# Reading a nanobody interface, swap by swap

The target is a pentapeptide repeat-containing protein from Gammaproteobacteria.

Target sequence: MRNLFAPSLVGLRLQKSSFLFAKFRDCLFEETELRKSDFTESEFYNTEFRHCDLSRCDFSLTDGLDINHEINNISSMKIHQDAGFIILRRMGVIIS

Starting nanobody, numbered sequentially along the chain: EVQLVESGGGLVQAGGSLRLSCVASGIILSLNAIAWYRQPPGNERDWVATILYDIISYADSVKGRFTVSRDNAKNTLYLQMNSLEPEDTATYYCWDNDNKIWGQGTLVTVSS

Structure prediction before any mutation:
Amino acid sequence: MRNLFAPSLVGLRLQKSSFLFAKFRDCLFEETELRKSDFTESEFYNTEFRHCDLSRCDFSLTDGLDINHEINNISSMKIHQDAGFIILRRMGVIIS
Amino acid sequence: EVQLVESGGGLVQAGGSLRLSCVASGIILSLNAIAWYRQPPGNERDWVATILYDIISYADSVKGRFTVSRDNAKNTLYLQMNSLEPEDTATYYCWDNDNKIWGQGTLVTVSS
């Protein structure tokens, strides 16, 4: 298992990659092709995705995931409900 | 000065194999995001594979046939190319994404 401590991962092509059980601290994925990648059981700390293709990624059982749906391609992405609630709040939905 | 030097290209018949090398100086390859690209004659440069730490990603067209590996003691990245097809004919480049540096390229020609 690898701790990814990278300030910026700009323009990388990482389709169909396995990030199982990874820890991302202070990472920025910008314009990164991640389509169909597996992030299952990964942890995210102060980590951002900007203008990424996250389509068909598996974010099951992740912790700390916060994705801005307005600037990333999230089509068919698998997420845990906590990440789903964060997306709903970004859309202006009040959850009670 | 950061330099990437590719080698191992040549002429090979379809179905054959080649191993390309990318020797780096001025950087530690295992710490950077490094990729293989290729440029077929008369075409744009196409992504082949990326290695980031121990994470490796392949383009669909080469998955199962090409393998990336790294020898950290030699600061060298390898591309093992098996089951070569004429469509794999291209100049192959090593790319350091962190420093935005290309190697000079090595030509692979696959004859039918």

Every structure and outcome here is a computed view of the interface, not a laboratory measurement.

## The CDR2 contact surface and neighboring CDR1

Following S57T, the complex was predicted to be far less stable than the starting one. The nanobody's S57, in CDR2, had rested against target L14 and hydrogen-bonded to the backbone of Q15. With threonine, no reliable binding arrangement emerged. Threonine keeps the hydroxyl but adds a methyl group, which suggests little spare room this close to the target's backbone.

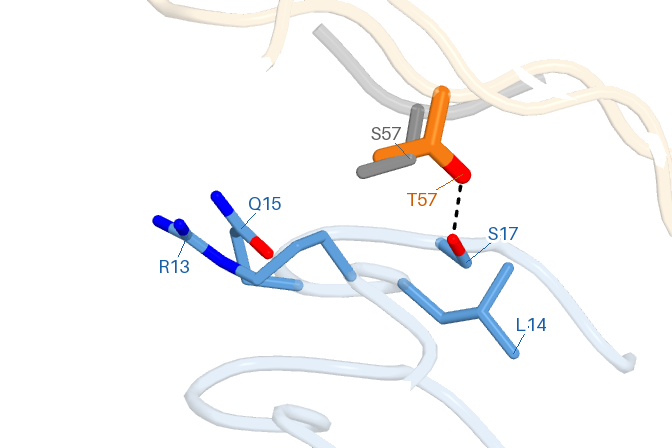
S57T near target L14 and Q15, with the old side chain in gray, the new one in orange and target residues in blue. Here and below, any dashes link polar atoms that lie close in one sampled model; some don't hold up in repeat predictions, and the text doesn't count them.

With L31N+L52F, the target was expected to be bound better than by the starting design. In CDR2, L52 had touched target L9, whereas F52 also reached A6, L14 and F19. In CDR1, position 31 went from no lasting contact to grazing target R2. Nearby, the nanobody's Y53 gained a hydrogen bond to the backbone of target F5, and I55 met target S17. A broad ring filling a hydrophobic patch is the likely explanation, though this variant alone could not separate the swaps. Both were carried forward in the new running best.

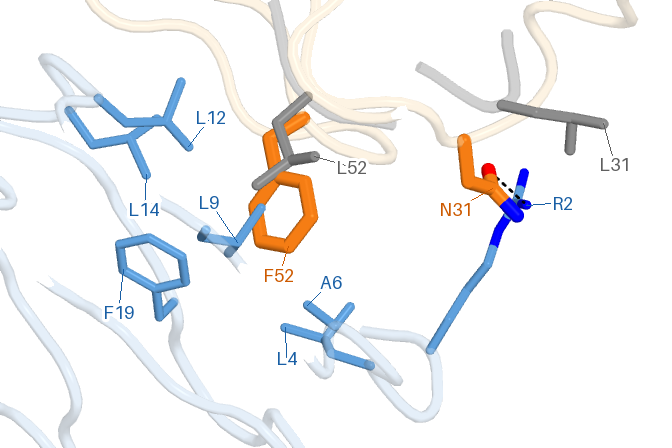
L31N+L52F with target R2, A6, L9, L14 and F19.

A33V was expected to weaken the complex greatly. The methyl group of A33, in CDR1, had sat against target L12, and with valine the nanobody found no convincing placement. More hydrophobic surface helps only where it fits, and alanine may already have filled this space.

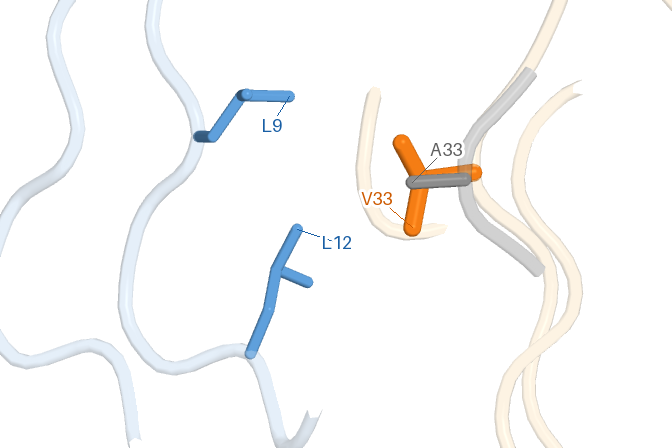
A33V beside target L9 and L12.

For F52D+Y53F, the computed call was far worse. The nanobody lost the ring that covered the target's hydrophobic patch, along with the hydroxyl of Y53, a residue that had touched target R2 and L4 and bonded to the F5 backbone. No dependable complex was modelled. Burying a carboxylate among leucines is probably costly, but the swap at 53 may have contributed.

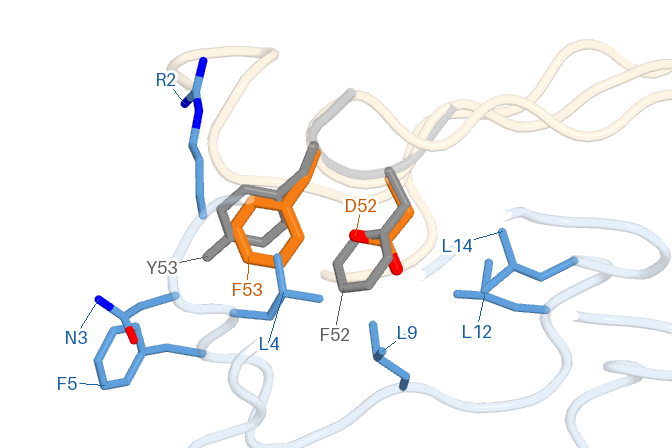
F52D+Y53F laid onto the earlier design's pose, near target L4, F5, L9 and L14.

## CDR3 and the hydrophobic patch

Relative to the running best, D98T made the predicted interaction stronger. Neither aspartate nor threonine held a contact with the target from this CDR3 position, and elsewhere the nanobody's Y53 lost touch with target R2. The contacts do not explain the gain. D98T was kept.

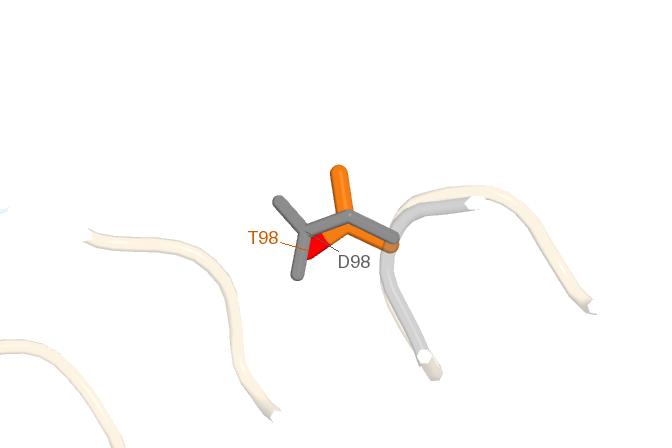
D98T, with no target residue close enough to be drawn.

Predicted affinity for the F52D+I55M+S57R variant went down sharply. In the running best, F52 lay against target A6, L9, L14 and the strand residue F29, while I55 touched target R2, S17 and F19. The variant had no credible bound structure. It put a charge in the hydrophobic patch and a long arginine where the small S57 had met the target's backbone, and either could have been enough.

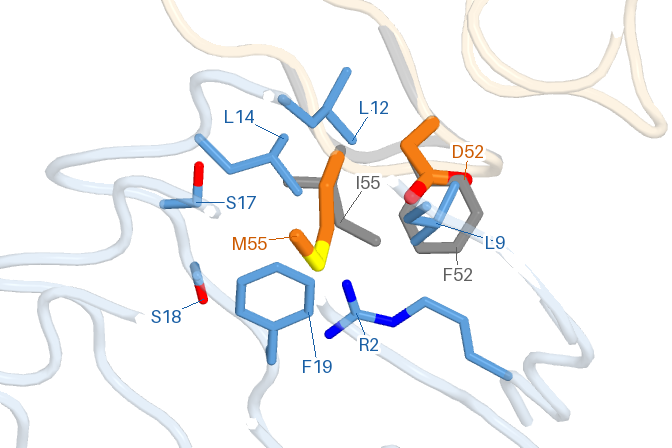
F52D+I55M laid onto the earlier design's pose, near target L9, L14, S17 and F19.

Following F52P+D54L+N97W, the modelled complex was much less stable, with no trustworthy placement of the nanobody. Besides removing the F52 ring, the variant gave up a salt bridge from D54 in CDR2 to target R2. It also replaced N97 in CDR3, which had bonded to the backbone of target V10 and leaned on L12. Proline constrains a backbone and tryptophan demands space, but the blame could not be assigned.

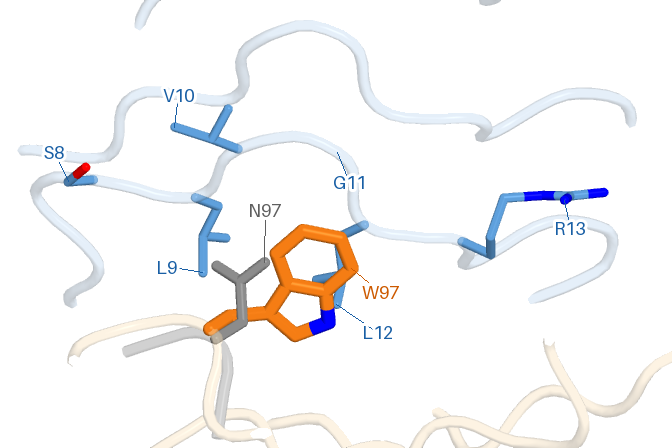
N97W laid onto the earlier design's pose, beside target V10, G11 and L12.

With F52I+D54Y+I55L, the target was predicted to be bound far worse than by the running best. These CDR2 swaps removed the ring at 52 and the salt bridge to target R2, and reshaped the side chain facing target S17 and F19. No well-defined complex resulted. Positions 52 and 55 stayed hydrophobic, so shape may have mattered, although the tyrosine at 54 clouds that reading.

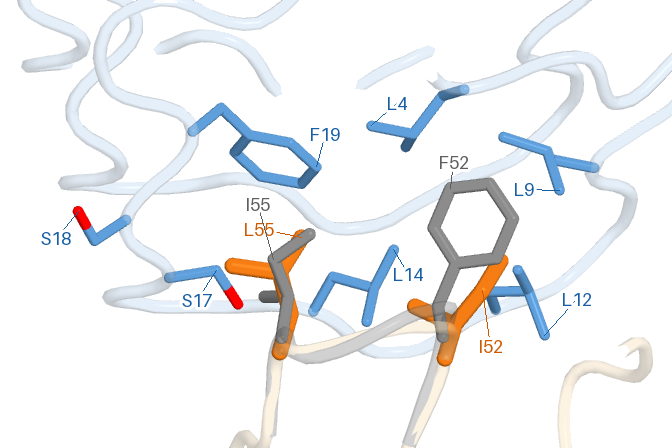
F52I+I55L among target L9, L14, S17 and F19.

## The base of CDR1 and the target's V10 backbone

I34M was expected to leave the complex essentially unchanged. This CDR1 position had no persistent target contact before or after, and trading one hydrophobic side chain for another apparently disturbed little. The running best kept its isoleucine.

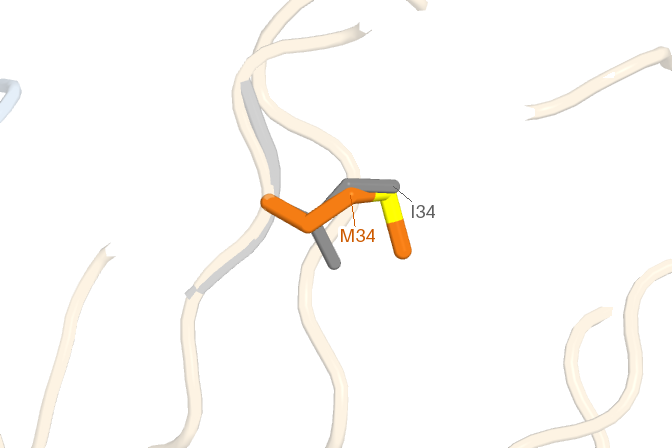
I34M, with no target residue near enough to show.

For L29I+I34M+N97D, the predicted verdict was far worse. CDR1 positions 29 and 34 stayed clear of the target. D97 still touched target L12 but lost the hydrogen bond to the V10 backbone. Asparagine's amide can donate a hydrogen bond, while charged aspartate can only accept one. Since I34M alone had been neutral, N97D is the leading suspect, though L29I was never tested separately.

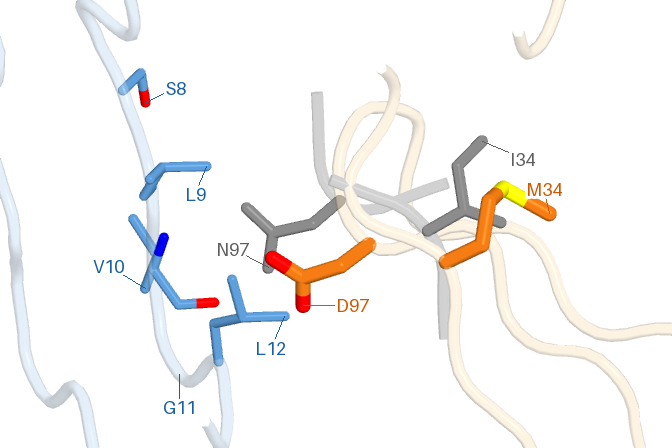
N97D+I34M, with target V10, G11 and L12.

## Around the target's L9 and L14

Relative to the running best, F52L+K100R made the computed interaction weaker. Leucine at 52 held on to target L9 but let go of A6, L14 and F29. In CDR3, K100 had only brushed target S8 and V10, whereas R100 hydrogen-bonded to the V10 backbone. That bond apparently could not make up for the lost packing.

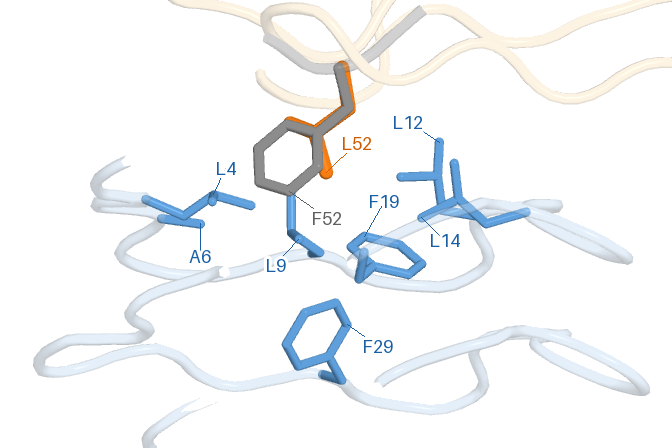
F52L facing target A6, L9, L14 and F29.

Predicted affinity for the F52L variant, with nothing else changed, also went down. Leucine touched target L9 and L14 but missed A6 and F29, and the nanobody's Y53 lost its bond to the target's F5 backbone. This isolated the value of phenylalanine, which seems both to span the patch and to help position its neighbor.

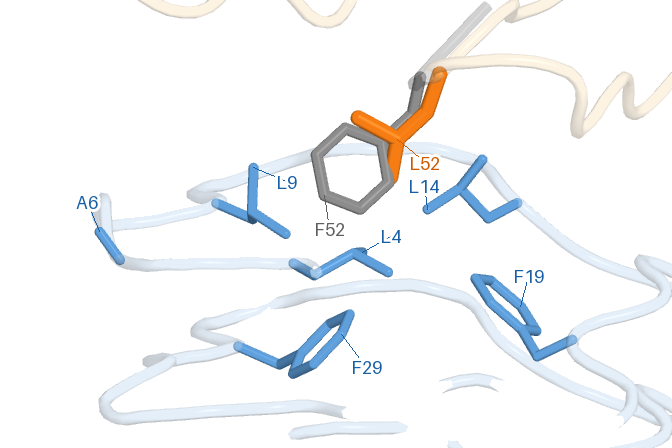
F52L on its own, with target A6, L9, L14 and F29.

Following F52Y+D54N+S57R, the complex was predicted to be far less stable, and no reliable arrangement was found. The variant added a hydroxyl to the ring in the hydrophobic patch, removed the charge paired with target R2, and enlarged the residue bonded to the target's Q15 backbone. Crowding at 57 would fit the earlier variants, so this says little about tyrosine at 52 by itself.

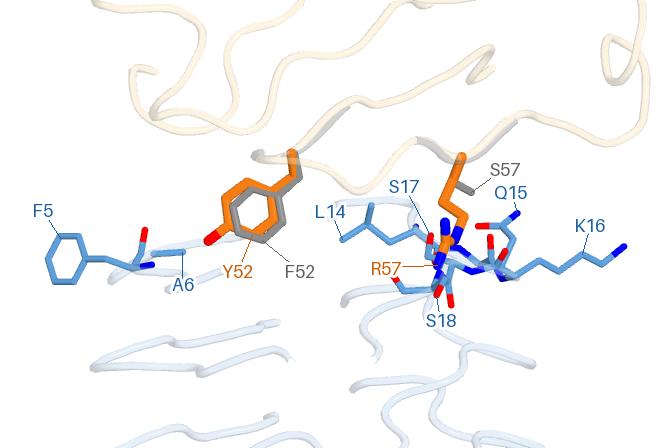
F52Y+S57R laid onto the earlier design's pose, near target A6, L14, Q15 and S17.

## The tip of CDR2 and the target's R2, S17 and F19

With I55V+N99R+K100N, the target was expected to be bound better than by the running best. The shorter V55 kept target S17 and F19 but no longer reached R2, and the nanobody's F52 regained contact with target F19. In CDR3, position 99 stayed away from the target, and position 100 lost its faint touch on S8 and V10. The contacts offered no clear cause. All three swaps were carried forward.

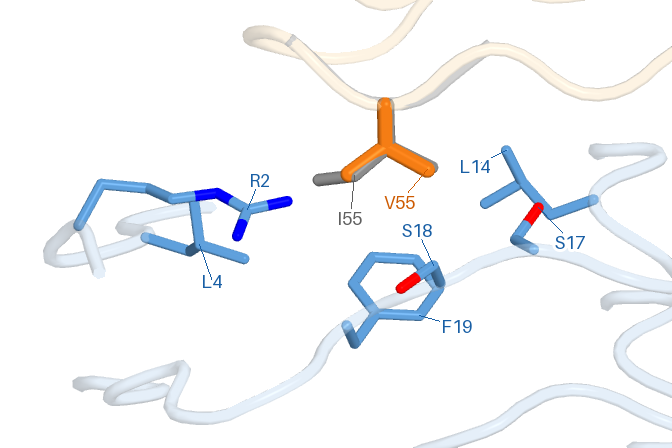
I55V near target R2, S17 and F19.

D54Y+V55Q+S57Q was expected to weaken the complex severely. It replaced the salt-bridge partner of target R2, the hydrophobic side chain against S17 and F19, and the serine beside L14 and Q15. No convincing complex was modelled. Each new residue was larger, so crowding is plausible, particularly at 57.

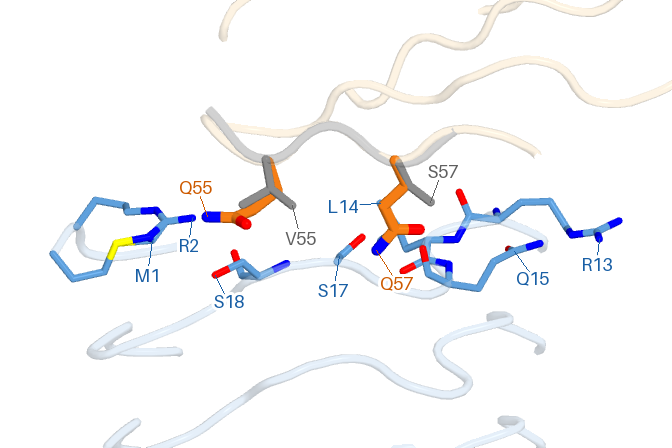
V55Q+S57Q laid onto the earlier design's pose, near target L14, Q15, S17 and S18.

For V55I, the computed call was no real difference. Isoleucine touched target S17 and F19 just as valine had, so either branched side chain seems to serve. This suggests that the earlier three-swap gain owed more to the CDR3 changes than to I55V. Valine stayed.

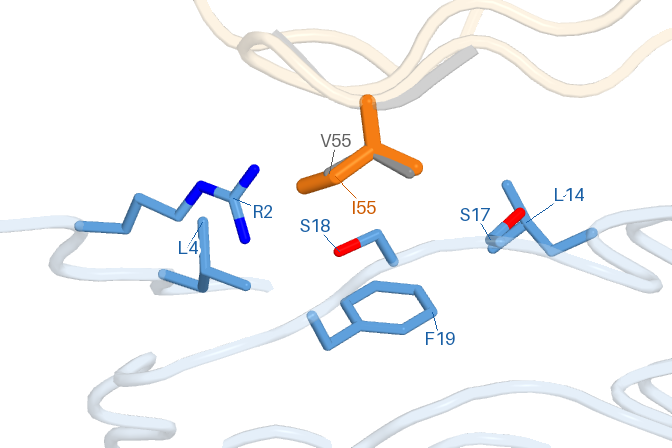
V55I beside target S17 and F19.

Relative to the running best, D54F made the predicted interaction stronger. D54 had touched target R2 and formed a salt bridge with it. F54 gave up the bridge but stayed against R2 and added target L4 and F19. An exposed salt bridge competes with water and often contributes little, so covering hydrophobic surface was probably the better trade. D54F joined the running best.

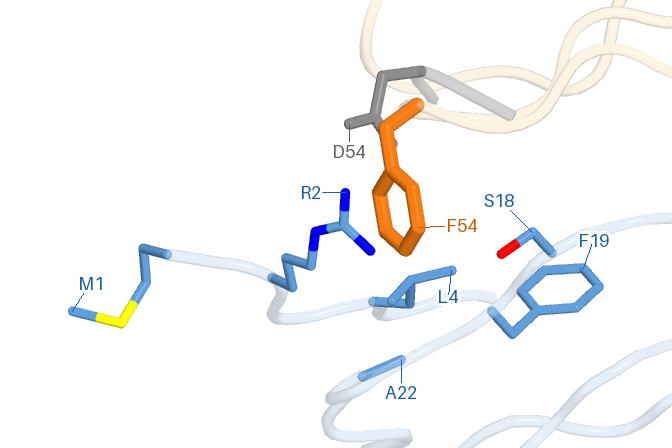
D54F with target R2, L4 and F19.

Predicted affinity for the F54Y+V55S variant went down. Y54 retained target R2 but lost L4 and F19. S55 kept F19, lost S17 and gained a hydrogen bond to the target's S18 backbone. Both swaps added polarity, and the new bond seemingly did not repay the lost packing, though their separate effects are unknown.

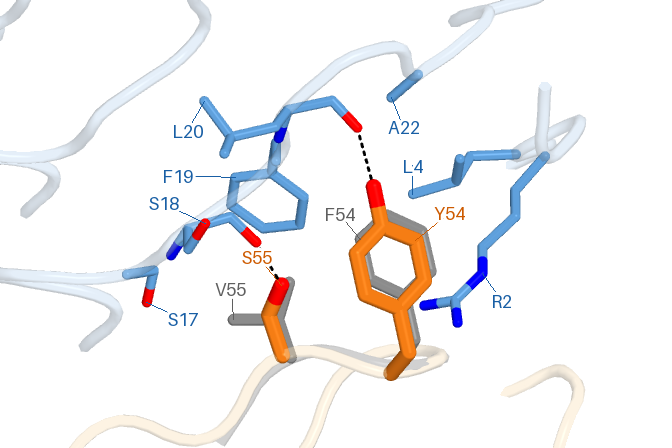
F54Y+V55S with target R2, L4, S17, S18 and F19.

## What this target wants from a binder

The best design overall carried L31N+L52F+D54F+I55V+D98T+N99R+K100N. It was predicted to bind far better than the starting nanobody, with a confidently modelled interface.

Its sequence: EVQLVESGGGLVQAGGSLRLSCVASGIILSNNAIAWYRQPPGNERDWVATIFYFVISYADSVKGRFTVSRDNAKNTLYLQMNSLEPEDTATYYCWDNTRNIWGQGTLVTVSS

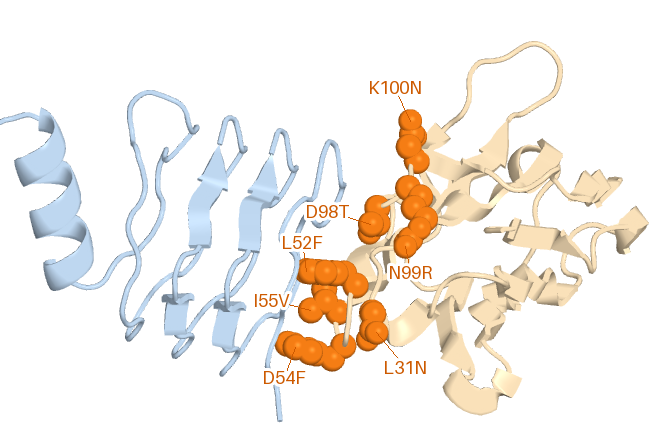
The whole final complex, with the target in pale blue, the nanobody in pale orange and side chains that differ from the start as orange spheres.

The predictions favor a hydrophobic CDR2 laid across the target's loops. Phenylalanine at nanobody position 52 is central, reaching target L4, A6, L9, L14, F19 and F29. A second phenylalanine at 54 covers target R2, L4 and F19, and valine or isoleucine at 55 suits target S17 and F19.

Around that core, they favor keeping a small A33 against target L12 and preserving the nanobody's hydrogen bonds to the target's backbone: Y53 to F5, S57 to Q15, N97 to V10 and T50 to R13. In the framework, W47 rests on target R13 and Q15, and D60 pairs with target K16, which also lies near the like-charged K63. T50 and these framework residues were never varied. T98 and the R99/N100 pair came with predicted gains that direct contacts do not explain.

The predictions argue most clearly against extra bulk at 33 or 57 and against shrinking 52 to leucine. On evidence from combined swaps only, they also discourage a charge at 52, replacing N97, and making the F54/V55 pair more polar.